A helical surface that mixes leucines with long, charged side chains poses a double problem: a partner has to cover the hydrocarbon without leaving polar groups stranded away from water. The target here, a DUF465 domain-containing protein from Pseudomonadota, presents such a surface to a nanobody. All structures and outcomes described are computed rather than measured, and come from evaluating the interfaces of predicted complexes.

Target sequence: MKQLLKALRARHALVANKIDDEQRRPQPDGFRVRSLKKIKLRLKEQIAFLERSETTRTTPATDRFRPFGRQLSTIR

Starting nanobody: QLQLVESGGGLVQAGGSLRLSCTASGSVQAMGWFRQGPGKEREFVAWIFVIEGETYYADSVKGRFTISRDNAKNTLYLQMNSLKSEDTAVYYCAAFEAPSRYYLVWGKGTRVTVSS

Computed backbone of the complex, before any changes:
Amino acid sequence: MKQLLKALRARHALVANKIDDEQRRPQPDGFRVRSLKKIKLRLKEQIAFLERSETTRTTPATDRFRPFGRQLSTIR
Amino acid sequence: QLQLVESGGGLVQAGGSLRLSCTASGSVQAMGWFRQGPGKEREFVAWIFVIEGETYYADSVKGRFTISRDNAKNTLYLQMNSLKSEDTAVYYCAAFEAPSRYYLVWGKGTRVTVSS
């Protein structure tokens, strides 16, 4: 899980840089910026979720590898 | 609900090669492989981000394993070359669903045994 967090953090930073680069252009593409911001938000949520799993009650192994969707299988 | 189905596991001699596949039932943002050897914790193997195709590898597999994806088939591959006995494990496909949230979905795993 630690290496996955590293990969997600690296990707989040890369996407943040791409947003900044696009916004500095003479005519930024608003559609591209919105798409990149959506990706950045999803990465932030994934990172935060995995970080919470790492810090809460610290490492019941089954909790880190259980899909949270086990009860969510009833969600429509 | 996203489902991941692995295939391609089996018995192979050391120095040999094997290709694992994982087909996803829906859209994914990123996918990868983990493995769990006997008596060990599940460990990271490789990861790919679908949009830009960026890849990441554990140091223990760099240069021997290649992760790739056929986007038209919604299928993830792991080409494993120069296999060693320490590569013996159950290999799990994992993914972040799109446009879904922030939890990982896991496959049931496919067993790889490398004999000496």

Numbering is sequential along each chain and follows no antibody scheme. In the starting model, nanobody framework residues F34, F44, W47 and W106 gather around target M1, Q3 and L4. The second binding loop, CDR2, meets target R11, while CDR1 and CDR3 reach the helix bearing target R42 and Q46. Each mutant is made from the running best, initially this starting design.

The first mutant is E54V/L104K. In CDR2, E54 forms a salt bridge with target R11, and in CDR3, L104 rests against target M1 and L4. The prediction: a worse binder. No reliable pose emerges, so new contacts cannot be assigned. Losing a charge pair and bringing lysine to a nonpolar patch are both plausible costs.

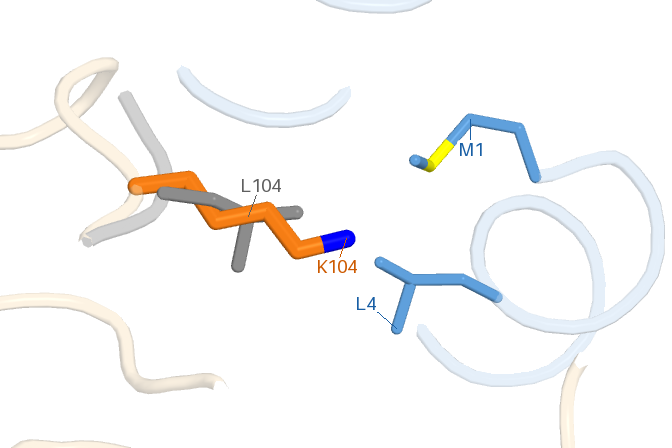
L104K is overlaid on the earlier pose near target M1 and L4, with the old side chain gray, the new one orange and target residues blue. Throughout, dashed lines are the polar contacts of just the one model drawn; the text follows the consensus of the predictions, so the two can differ.

F49Y/F96Y adds a hydroxyl to each of two nanobody rings: F49, which touches target L8 and R11, and F96, which touches target L8 and Q46. The computed outcome for engagement of the target is a loss. The binding geometry becomes uncertain. A hydroxyl is costly to bury without a partner, though either ring, or only the pair, could be responsible.

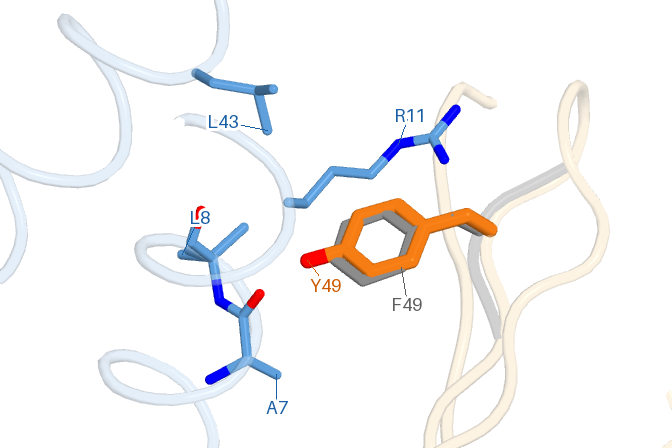
F49Y is laid onto the earlier pose beside target A7, L8, R11 and L43.

F96V/L104F shrinks the CDR3 residue lying against target L8 and Q46 and enlarges the one against target M1 and L4. This variant probably binds less strongly, according to the model, and it cannot be placed with confidence. Both new side chains are hydrophobic, which suggests that shape matters here as well as oiliness.

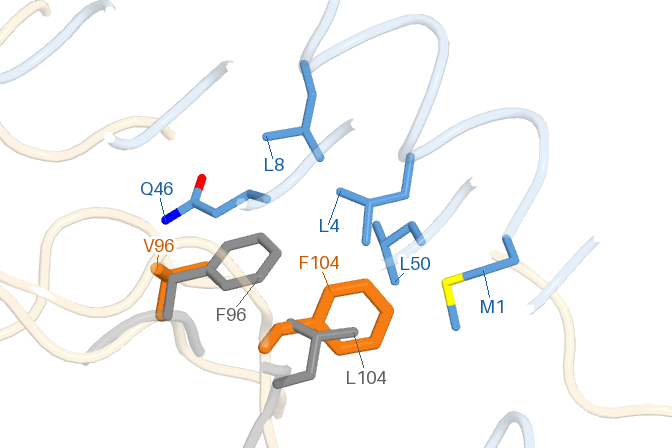
L104F and F96V are superimposed on the earlier pose with target M1, L4, L8, Q46 and L50.

Q29F/Y103E replaces a CDR1 glutamine that hydrogen-bonds to target Q46 and a CDR3 tyrosine that leans on target F49. Modeling suggests that the nanobody roughly retains its affinity, and the running best stands. In a shifted pose, F29 lies against target R42, L43 and Q46, and E103 still reaches target F49. Broader packing may compensate for the missing hydrogen bond.

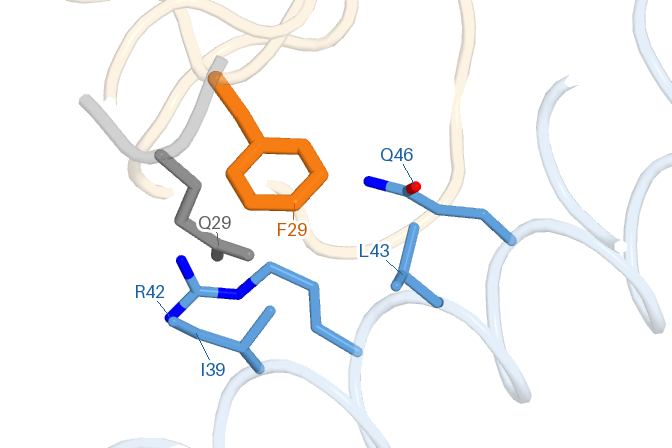
Q29F is shown with target I39, R42, L43 and Q46.

F49Y/S100V alters the nanobody ring on target L8 and R11, along with a CDR3 serine that has no steady contact. Given these changes, the variant is expected to about equal the running best in binding, and neither is kept. The pose moves: Y49 holds the old contacts and adds target L43, but nanobody E52 loses its packing and salt bridge with target R11. V100 remains unengaged. Gain and loss may cancel, and tyrosine at position 49 appears tolerable in this setting.

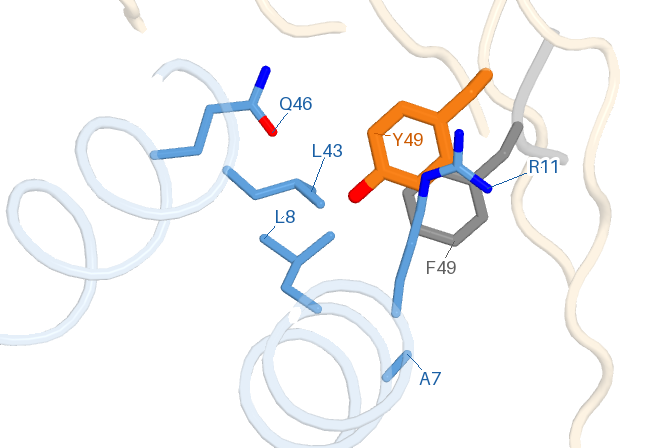
F49Y appears among target A7, L8, R11, L43 and Q46.

E52Q/Y102K neutralizes a CDR2 glutamate that lies along target R11 and pairs with its charge, and removes a CDR3 ring spanning target E45, Q46 and F49. The predicted result: a worse binder. The model settles on no dependable arrangement. Glutamine cannot form the salt bridge, and flexible lysine may cover the helix poorly, despite the nearby negative charge of target E45.

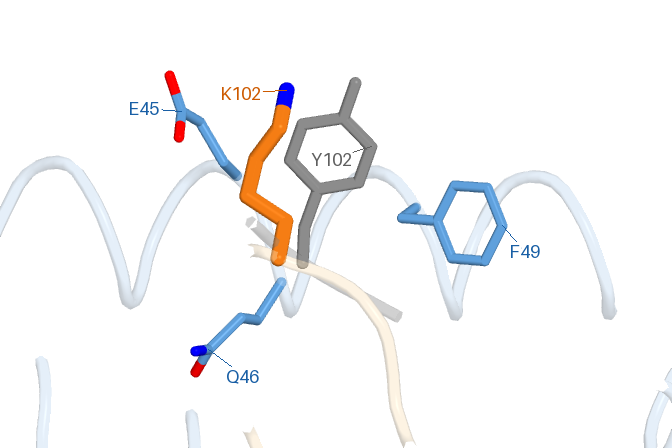
Y102K is overlaid on the earlier pose next to target E45, Q46 and F49.

Q29D/E52N places an acid where glutamine hydrogen-bonds to target Q46, and a short amide where glutamate pairs with target R11. The modelled effect on engagement is a loss, with no trustworthy pose. Both mutants that neutralize nanobody E52 fare worse, hinting that its charge is useful, although neither changes it alone.

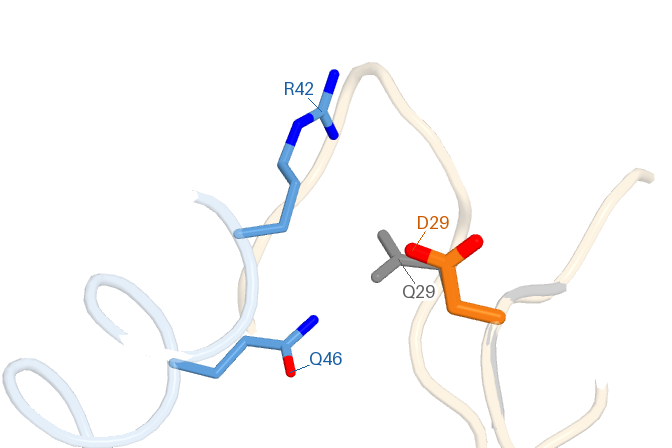
Q29D is laid onto the earlier pose near target R42 and Q46.

P99Y/Y102P exchanges a proline and a tyrosine within CDR3. The backbone of P99 hydrogen-bonds to target R42, while Y102 covers target E45, Q46 and F49. This variant is predicted to bind more strongly and becomes the running best. Y99 only grazes target R42, and P102 sits against target E45 and Q46. These sparser contacts do not explain the gain. Because proline restricts the backbone, moving it may favor a loop shape that suits the helix.

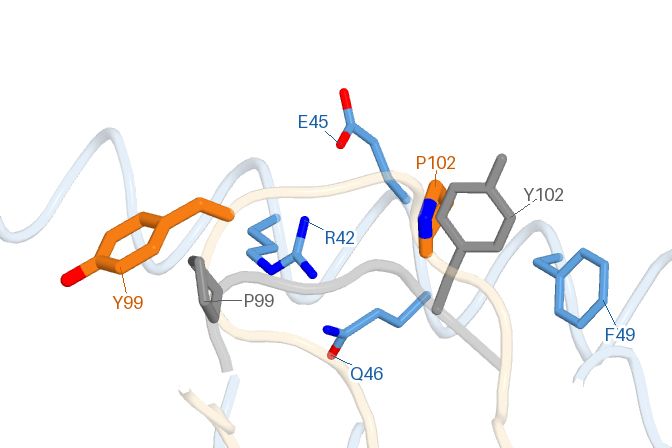
Y102P and P99Y are shown with target R42, E45, Q46 and F49.

Q29V/P102I puts branched hydrocarbons in place of the glutamine bonded to target Q46 and the proline against target E45 and Q46. Modeling suggests that the nanobody loses affinity, and its position on the target is unresolved. Valine has no side-chain group for hydrogen bonding and isoleucine lacks proline's constraining ring, so either could contribute.

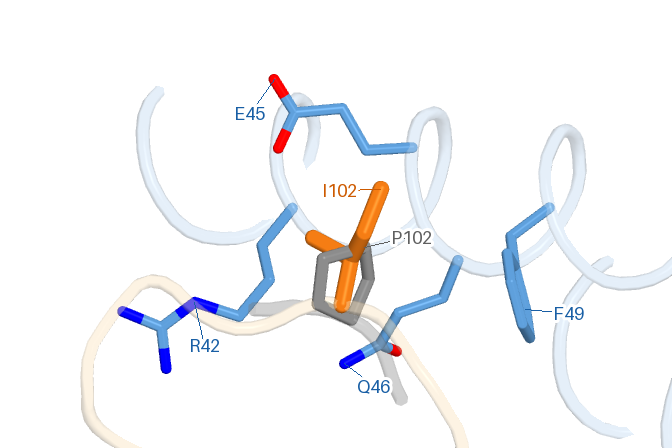
P102I is drawn beside target R42, E45, Q46 and F49.

Q29D/Y103R introduces an acid at the contact with target Q46 and a base where tyrosine rests on target F49. Given this pair, the variant is expected to surpass the running best in binding, and both changes are carried forward. D29 keeps a hydrogen bond to target Q46 and adds a salt bridge with target R42, while R103 scarcely reaches target F49. Elsewhere in the nanobody, the I51 backbone bonds to target R11, F96 meets target F49, and E52 stops packing against target R11. The new charge pair is an attractive explanation, but Q29D also belongs to the poorer Q29D/E52N mutant, so its company evidently matters.

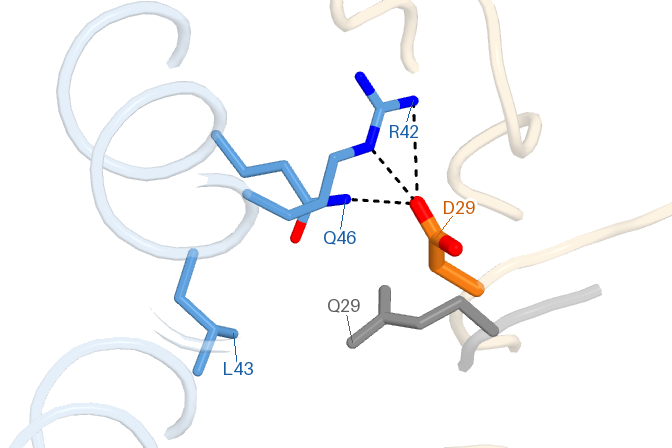
Q29D is shown with target R42, L43 and Q46.

D29T/L104Y replaces the aspartate linked to target R42 and Q46 and the leucine on target M1 and L4. The prediction: a far worse binder. No convincing complex forms in the model. Threonine gives up the salt bridge, and tyrosine may fit poorly in the leucine's space. Lysine, phenylalanine and tyrosine at position 104 all accompany losses, though always alongside another change.

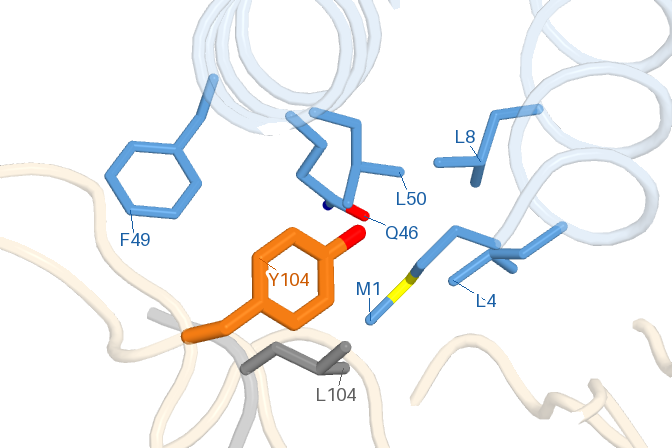
L104Y appears with target M1, L4, L8, Q46, F49 and L50.

A30N/S100T changes a CDR1 alanine with no steady contact and a CDR3 serine whose backbone, in the running best, hydrogen-bonds to target R42. The computed outcome for engagement is an improvement, making this the running best. N30 hydrogen-bonds to target Q46, and T100 preserves the backbone bond. Nanobody E52 also gains a salt bridge with target R11, and nanobody Y56 bonds to that arginine's backbone. The richer polar network probably helps, although the two changes cannot be credited separately.

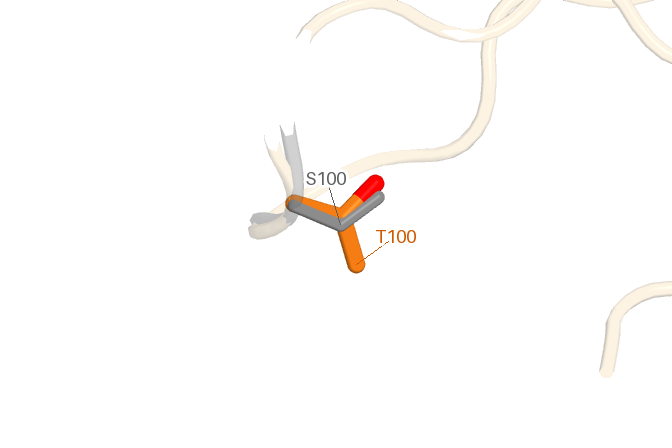
S100T is shown with the old binder laid onto the new pose and no target residue near enough to draw.

F96Q/T100W removes a ring now nestled among target L8, Q46, F49 and L50, and enlarges the residue whose backbone bonds to target R42. By prediction, this variant binds less strongly. Q96 touches only target Q46, and nanobody W106 loses target M1, while W100 keeps the backbone bond. Lost hydrophobic packing is the likely cause, in keeping with the poorer mutants carrying valine or tyrosine at position 96.

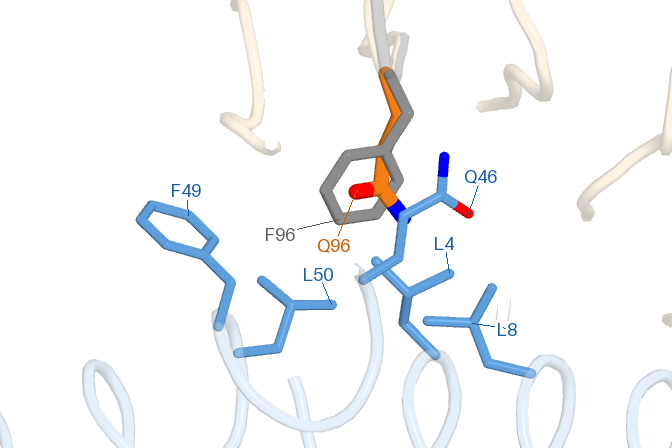
F96Q is drawn among target L4, L8, Q46, F49 and L50.

N30M/E97D replaces the amide bonded to target Q46 and shortens a CDR3 glutamate whose backbone bonds to target R42. Modeling suggests a large loss of affinity. M30 lies against target L8 and Q46 without the hydrogen bond, and D97 has no steady contact. Nanobody F49 loses target L43, and I51 loses both its backbone bond to target R11 and its packing on target I39, although nanobody E52 gains packing against target R11. Added nonpolar contact seems a poor trade for bonds that may hold the loops in register.

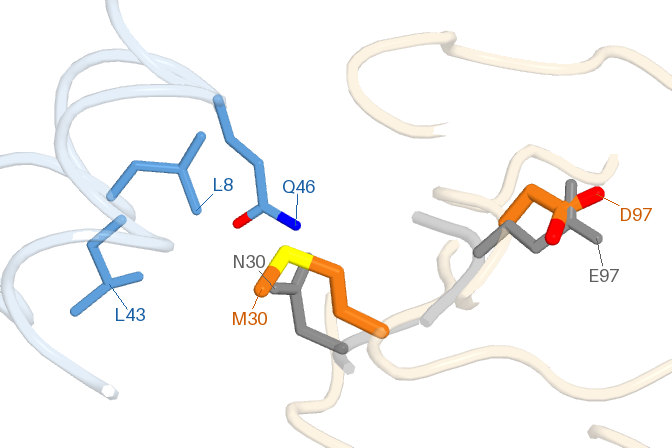
N30M and E97D are shown with target L8, L43 and Q46.

E54Q/A98Q neutralizes a glutamate that packs and forms a salt bridge with target R11, and lengthens a CDR3 alanine that just brushes target R42. The variant is expected to roughly match the running best in binding, and it is not carried forward. Q54 rests on target L14, Q98 stays marginal, and nanobody Y56 loses its bond to the backbone of target R11. The charge at position 54 appears dispensable here, perhaps because nanobody E52 still pairs with that arginine.

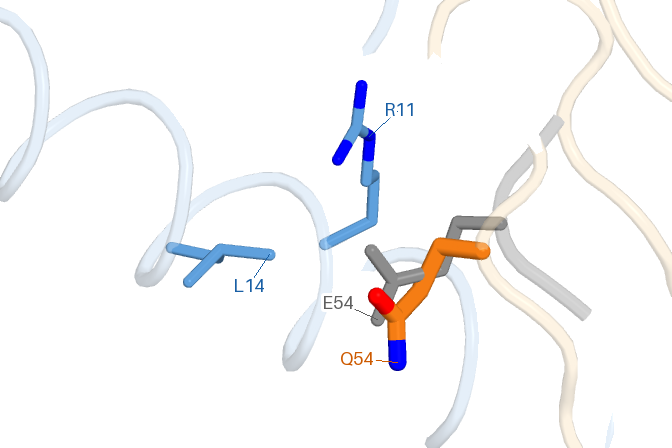
E54Q appears beside target R11 and L14.

D29R/Y99K puts positive charges in place of the aspartate engaging target R42 and Q46 and the tyrosine skimming target R42. The modelled result: a far worse binder. R29 presses against target R42, bringing like charges together, while K99 makes only glancing contact. Nanobody I51 and Y56 lose their hydrogen bonds with target R11, and I51 leaves target I39, though nanobody E52 gains packing on target R11. Repulsion in place of a salt bridge is the likeliest reason.

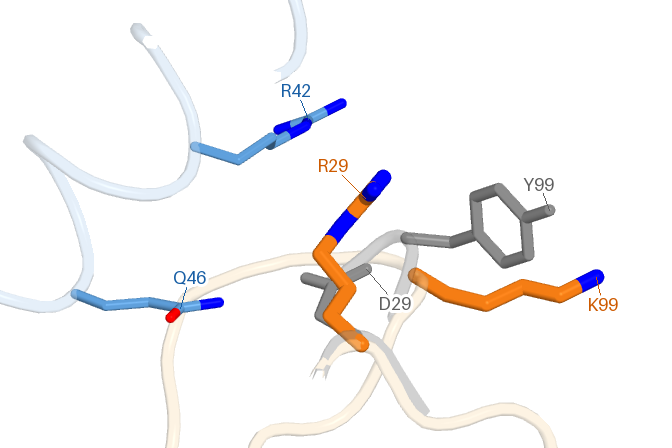
D29R and Y99K are shown with target R42 and Q46.

The best design overall carries Q29D/A30N/P99Y/S100T/Y102P/Y103R. It ranks far above the start in predicted binding, and its interface is modelled with confidence.

Its sequence: QLQLVESGGGLVQAGGSLRLSCTASGSVDNMGWFRQGPGKEREFVAWIFVIEGETYYADSVKGRFTISRDNAKNTLYLQMNSLKSEDTAVYYCAAFEAYTRPRLVWGKGTRVTVSS

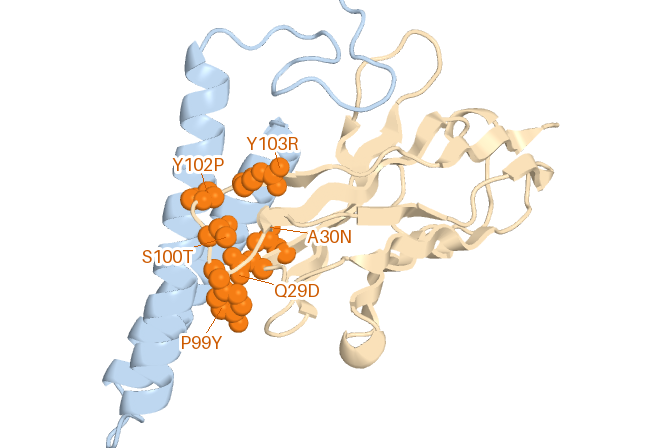
The whole final complex is shown with the target pale blue, the nanobody pale orange and side chains that differ from the start as orange spheres.

The predictions favor a binder that combines fitted hydrophobic contacts with partners for the target's arginines. On the nonpolar side, they favor phenylalanine at nanobody position 96, against target L8, F49 and L50, and leucine at 104, beside the framework aromatics that cover target M1 and L4. Nanobody position 49 accommodates phenylalanine or, in one setting, tyrosine. On the polar side, they favor aspartate at 29 for target R42 and Q46, asparagine at 30 for target Q46, and glutamate at 52, which pairs with target R11 and K18 in the best design.

Loop shape also appears to count: the preferred nanobody has proline at 102, backbone bonds from positions 97 and 100 to target R42, and a backbone bond from 51 to target R11. Its positions 54, 98 and 103 show some latitude. Since every mutant pairs two changes, these preferences remain inferences, but the predictions argue against positive charge at 29, neutralizing 52, replacing the side chains at 96 or 104, and trading the hydrogen bond at 30 for nonpolar bulk.